A helical glutamate sits at the heart of this site on the Tram-like protein from an unclassified Campylobacter, where both chains of the starting antibody Fv reach it.

Target sequence: MNTLNKGINMLNFTNMNYIDLKAFTKKKTIFCALNSNAFCMSYEGKNRFLQKDGLALLSLQEELYKTFNLKQKLRYFFIKNALCSKAKTILEEKGFICSYVI

Starting Fv: VH: QVQLVQSGAEVKKPGSSVKVSCKASGYTFTTYLMHWVRQAPGQGLEWMGVILPNDGSTDYNQRFKGRVTITADESTSTAYMELSSLRSEDTAVYYCARSTIISGYFDYWGQGTLVTVSS VL: DIVMTQTPLSLSVTPGQPASISCRSSRSIDDDDYLRGVHWYLQKPGQSPQLLIYKIPYREIGVPDRFSGSGSGTDFTLKISRVEAEDVGVYYCSQDDETSVTFGQGTKLEIK

Here is the predicted structure of the unmutated complex.
């Protein structure tokens, strides 16, 4: 959650609604918030974010969009730790903007 | 439009092998799982296994004891299921079905391929 | 080794009346496995299965709202509030757990 809030604040996003991911993933290191314009996700884990993690994140985003009929075109991924270049490539090819946060 | 199109029906002798194909279109083949499910005549659905086409990783129902091999060809967006050492009990309709990587529900199914094993 | 047990195995319903199909899993995985919920399919005569409900209680796109799913733990239910002629077929529950998928044995629904 801390990484998500830092990313949101860094970009001056307001009126964010946080999504409880309990029904969609057992990973406790992934967080999500959105408003009318932007959909934001973060990784709070200590391990390097690998290609398979990127594929799983995309699946999660797609399932959330399907289930809640989401339309946001701006999609952000916030991370503090090492982001594998293959994971970054997959996310960016699907339209995520990947941002490091301090 | 997501579409899964399977190869045609087959008649096989006991002890032989069969390889069924499933061509995917209308979505990014490498970002979804492909499953195989069979249905013997008048019977229920039986999950056989799954592949992630991105890296070729697989997982199988242990009931088949290494008789099943699932593969994928990214260049043709096609998954394959090969069942060896066929028995008459393997007579069934074989389906491919898609799921997301994180959830094992099947939102799209192929039309099914009847495999008949008889002497 | 999860076993999904459906009851009844056969159901005959007067058009317009409600129907209820139960699915029981042999093992509870409630709090540790939200990704591996319970799903429901309908196989109409001569067709491939089609998804009705995924990750209870979510309804697949295009499925009428007379279909609903509920349950938790080991006990799950598909309800049809008002059965129609097009609802004829075999209903399957399934559960994905860890790396495997398991189906119930099916419930045949017929119209009286």

That glutamate is E63. Numbering is sequential along each chain; binder residues carry VH or VL, and unprefixed residues belong to the target. Every structure and outcome here is predicted, and none has been measured. The starting Fv is the working design until something outperforms it.

The first design, VH I101L with VL Y54L, has far lower predicted affinity. Originally, VH I101 in CDR-H3 rests against L55, while the framework residue VL Y54 lies against K66 and hydrogen-bonds to T67. Leucine cannot make that bond, but the variant has no reliable modelled placement to show which substitution matters.

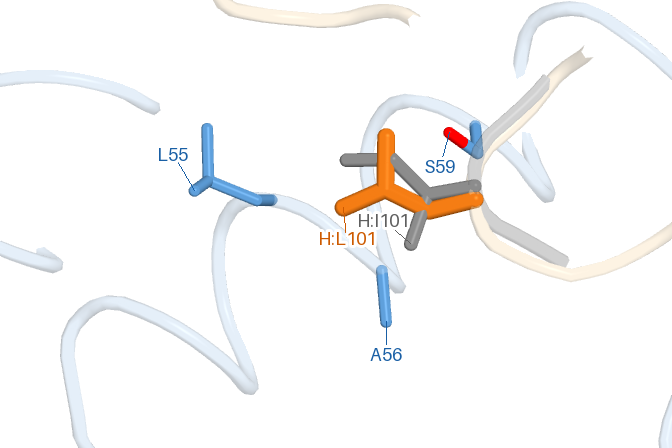
VH I101L near L55, A56 and S59, with the old side chain gray, the new one orange and target residues blue. Throughout, dashed lines are the polar contacts of just the one model drawn; some don't hold up in repeat predictions, and the text doesn't count them.

With VH Y32K and VL Y58R, the modelled interaction gets much weaker. VH Y32 normally hydrogen-bonds to E62, and VL Y58 covers F24 and T67. Flexible cations may be poor stand-ins for these rings on a lysine-rich target, though no dependable complex emerges.

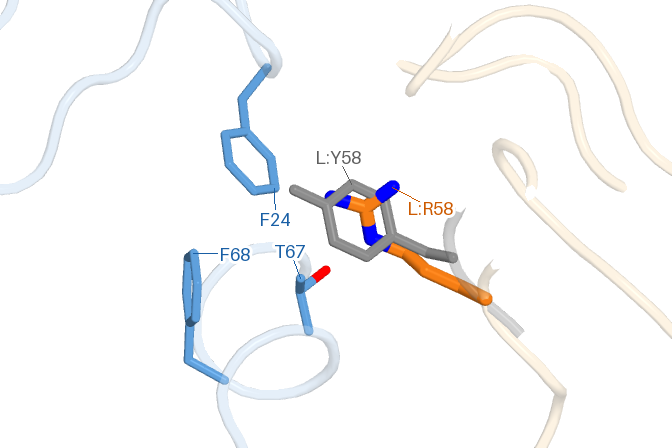
VL Y58R with target F24, T67 and F68.

VH Y32E with VL Y54W is far inferior by the score. The new contacts are uncertain, but glutamate could repel E62, and the bulkier tryptophan lacks the tyrosine hydroxyl that could bond to T67.

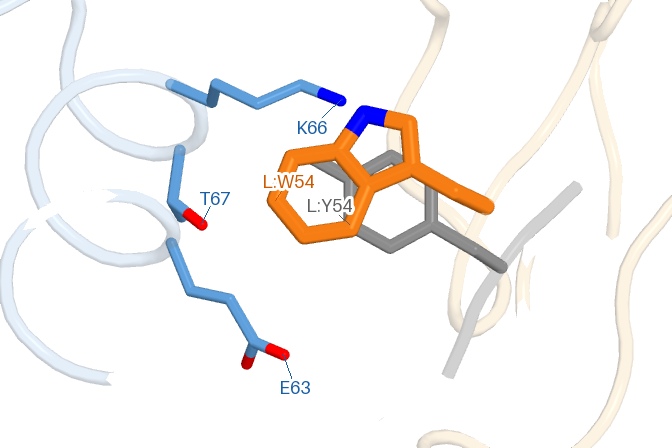
VL Y54W beside target E63, K66 and T67.

VH I102T with VL E60D is predicted to be harmful. VH I102 nestles against A56, S59 and L60, whereas threonine only grazes the area, and VH S103 loses its hydrogen bond to E63. VL D60 keeps the salt bridge to K66, so the loss probably lies in CDR-H3, despite some added packing elsewhere.

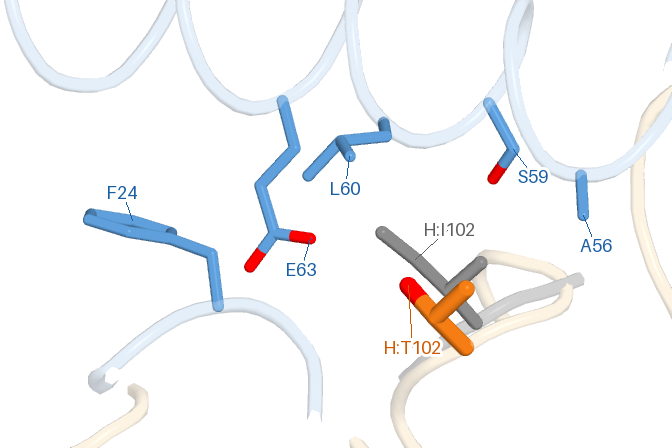
VH I102T among target F24, A56, S59, L60 and E63.

For VL Y34W/Y54R, predicted affinity is far lower. VL Y34 in CDR-L1 had leaned on K22 and A23, and the other substitution puts a positive charge where a ring met K66. Repulsion is plausible, but the variant cannot be placed with confidence.

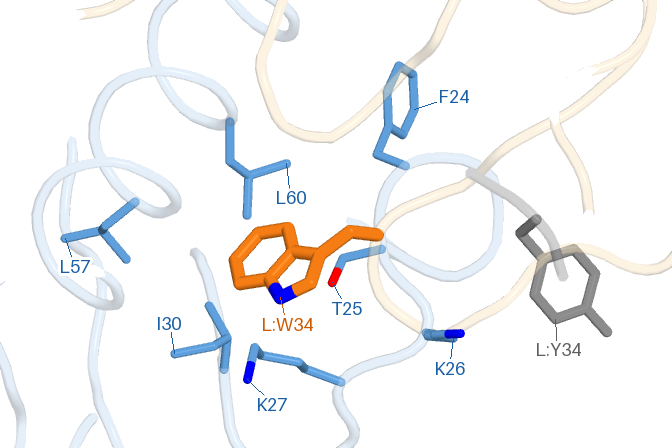
VL Y34W, laid onto the earlier design's pose, near target F24, T25, K26 and K27.

VH I102L with VL R36Y is predicted to be very harmful. Removing VL R36 should ease its like-charge encounter with K26, while leucine changes the shape presented to A56, S59 and L60. Without a trustworthy pose, the contacts cannot explain the result.

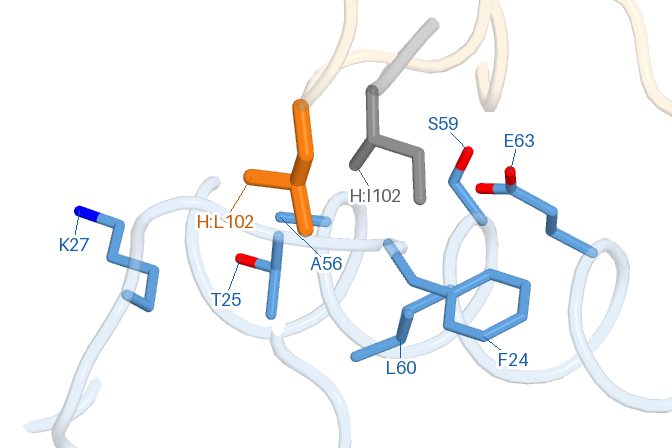
VH I102L with target residues including A56, S59 and L60.

VL K55H alone makes the modelled interaction much weaker. This CDR-L2 lysine lies along E63, forms a salt bridge with it and hydrogen-bonds to the A23 backbone. Histidine hardly reaches either partner, and VH Y105 also loses its bond to E63. The position seems to need lysine's length and positive charge.

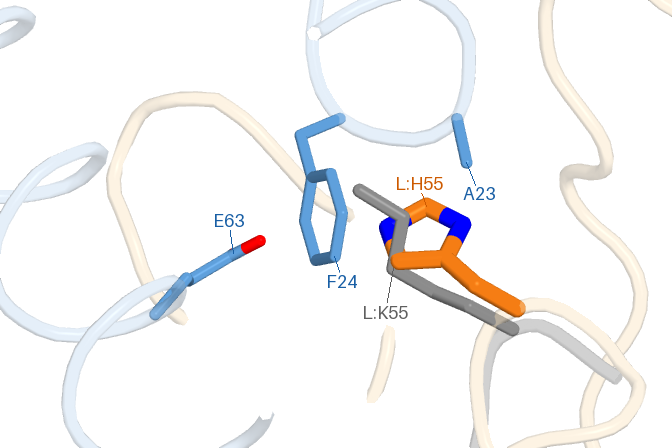
VL K55H with target A23, F24 and E63.

VH T31E with VL G37S gives higher predicted affinity and becomes the working design. VH T31 in CDR-H1 only brushed L55 and S59, but glutamate forms a salt bridge with K94. VL residue 37 has no stable target contact in either form, yet nearby VL L35 gains packing against A23 and VL R36 no longer sits close to K26. Either substitution could contribute.

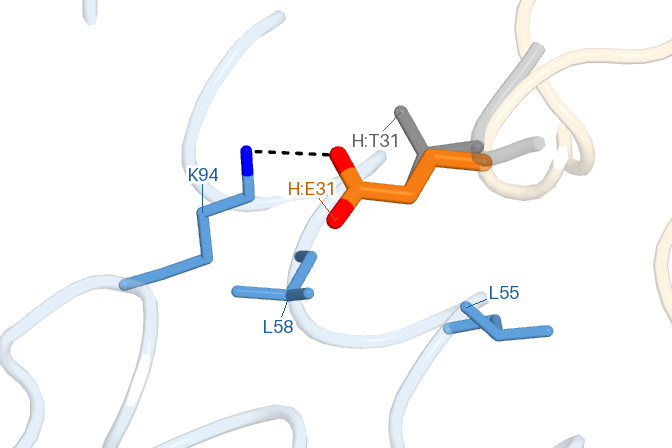
VH T31E near target L55, L58 and K94.

On that background, VH D55S with VL Y54V is far inferior by the score. Neither smaller side chain holds on to the target, so the VH D55 salt bridge to K52 goes, as do the VL Y54 contacts with K66 and T67. CDR-H3 rearranges its contacts with E63, evidently without making up the difference.

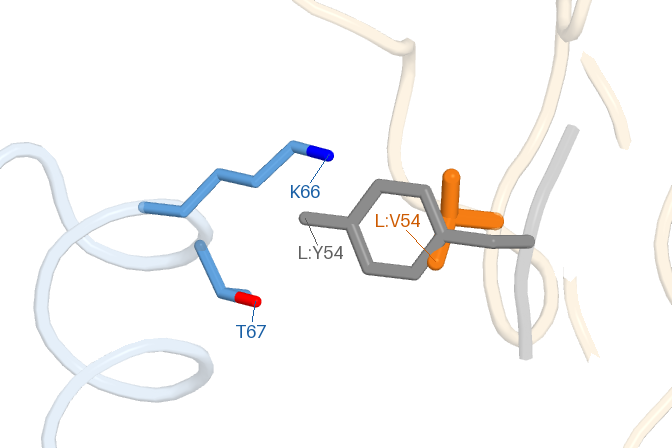
VL Y54V beside target K66 and T67.

VL Y54K/E60R lowers predicted affinity sharply. Both original residues engage K66, one by packing and the other by a salt bridge. Surrounding that lysine with cations probably repels it, although no credible pose is available to check.

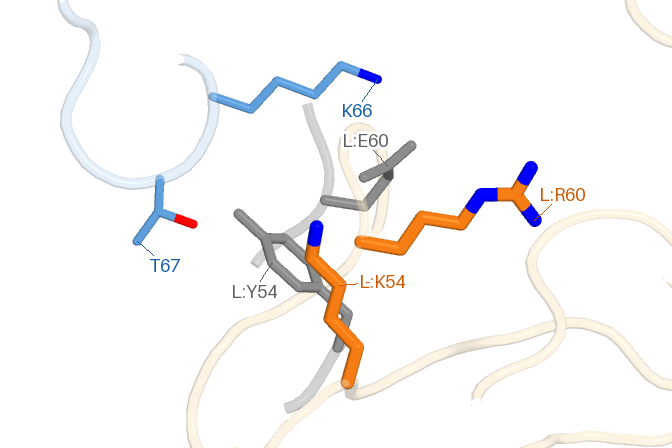
VL Y54K/E60R with target K66 and T67.

VL E60D by itself is predicted to be harmless, but brings no gain and is not kept. The shorter acid still pairs with K66. This suggests that VH I102T caused the earlier loss when the two were combined.

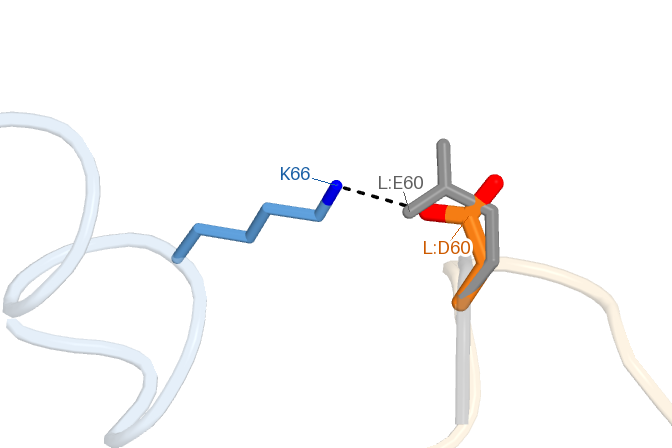
VL E60D and target K66.

With VH T100L, the modelled interaction gets stronger, and the substitution joins the working design. Threonine at this CDR-H3 position merely skimmed S59 and E63; leucine settles against E62 and E63, probably using the hydrocarbon parts of those acidic side chains. VH I102 also gains a backbone hydrogen bond to S59, though VL K55 loses its bond to A23.

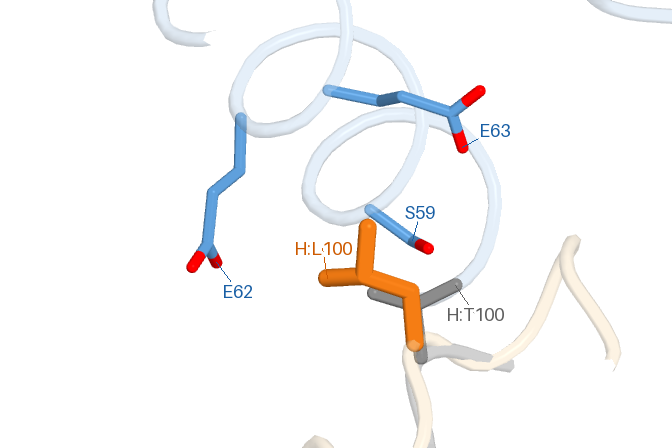
VH T100L with target S59, E62 and E63.

VH N54Y/I102T is superior by the score, and both substitutions carry forward. In CDR-H2, asparagine met only L55, whereas tyrosine spreads across Q51, K52 and L55 and hydrogen-bonds to Q51. VH T102 gives up L60 but keeps A56 and S59, adding a hydrogen bond to the latter, and VL K55 regains its bond to A23. The tyrosine may outweigh a cost from threonine, or threonine may fit better now that VH L100 is present; this pairing cannot tell which.

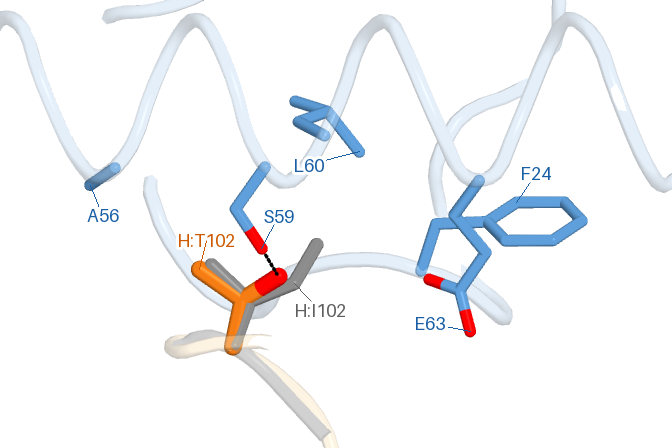
VH I102T shown with target F24, A56, S59, L60 and E63.

VH T30Y with VL D32E leaves predicted affinity about the same, and neither is retained. The tyrosine turns a glancing contact with L55 into packing, while either acid at VL 32 scarcely meets K26. VL D31 gains a backbone hydrogen bond to K26, but these extra contacts yield no clear benefit.

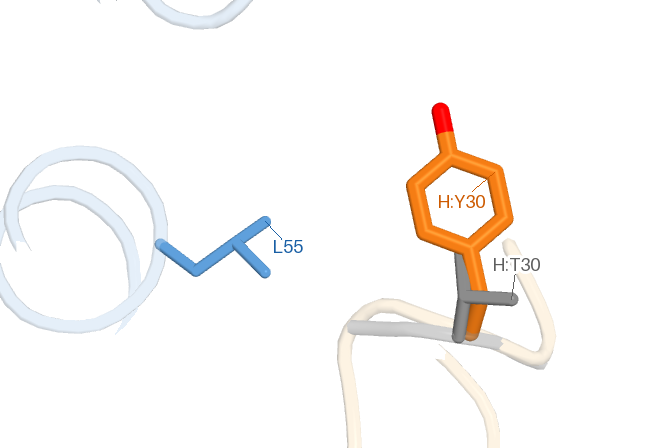
VH T30Y next to target L55.

VH L100S with VL I61T is predicted to be very harmful. Serine abandons the packing against E62 and E63, and threonine loses the contact that VL I61 made with K66. VH T102 also loses part of its hold on S59. Less hydrophobic coverage of the helix is a likely cause, though each substitution's share is unknown.

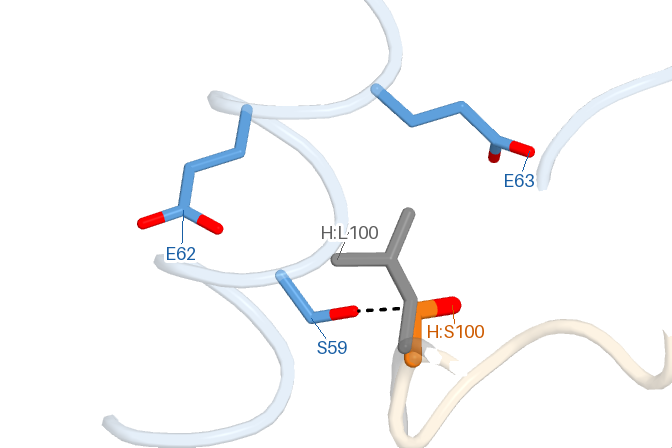
VH L100S near target S59, E62 and E63.

VL E60D, tried on the current working design, leaves the modelled interaction essentially unchanged and is not adopted. The K66 salt bridge survives, suggesting that charge matters more than length here.

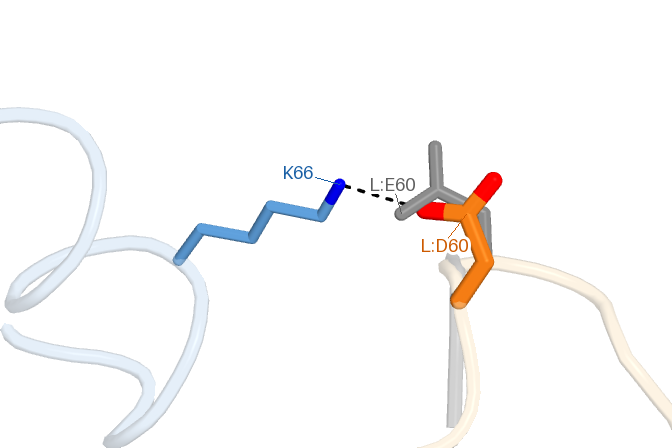
VL E60D alongside target K66.

VL Y34K is about level by the score, so the tyrosine stays. By now VL Y34 only brushes K26, and lysine makes no lasting contact, which fits a tolerant position at the rim. VL Y54 loses its packing against T67 and VL K55 its bond to A23, with little apparent cost.

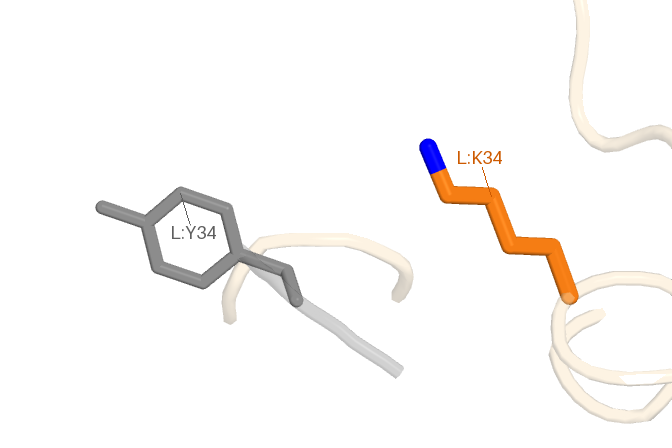
VL Y34K, with the old binder laid onto the new pose and no target residue close enough to draw.

The best design overall carries VH T31E/N54Y/T100L/I102T and VL G37S. Its predicted affinity is far higher than that of the starting Fv, and its interface is modelled with confidence.

Its sequence: VH: QVQLVQSGAEVKKPGSSVKVSCKASGYTFTEYLMHWVRQAPGQGLEWMGVILPYDGSTDYNQRFKGRVTITADESTSTAYMELSSLRSEDTAVYYCARSLITSGYFDYWGQGTLVTVSS VL: DIVMTQTPLSLSVTPGQPASISCRSSRSIDDDDYLRSVHWYLQKPGQSPQLLIYKIPYREIGVPDRFSGSGSGTDFTLKISRVEAEDVGVYYCSQDDETSVTFGQGTKLEIK

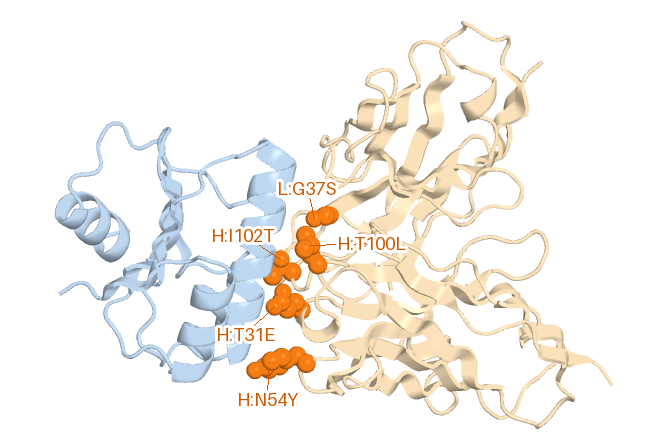
The whole final complex, with the target pale blue, the binder pale orange and side chains that differ from the start as orange spheres.

The predictions favor a binder that surrounds E63 with a long cation at VL 55, hydroxyl donors at VH 103 and 105, and a leucine at VH 100. VL K55 and VH L100 have the cleanest support, since single substitutions isolate them. Along the same helix, the preferred design uses VH Y54 over Q51, K52 and L55, VH I101 against L55, and a beta-branched residue at VH 102 against A56 and S59, although threonine there was favored only in combination.

Around this core, the models favor acids facing the target's lysines: VH E31 for K94, VH D55 for K52, and either glutamate or aspartate at VL 60 for K66. They also favor keeping the tyrosines at VH 32, VL 54 and VL 58, which meet E62, K66, T67 and F24. Every design replacing one of them fared far worse, though always with a second substitution present. The changes to avoid, on these predictions, are shortening VL K55, placing cations beside K66, and trading the hydrophobic side chains at VH 100 and VL 61 for small polar ones.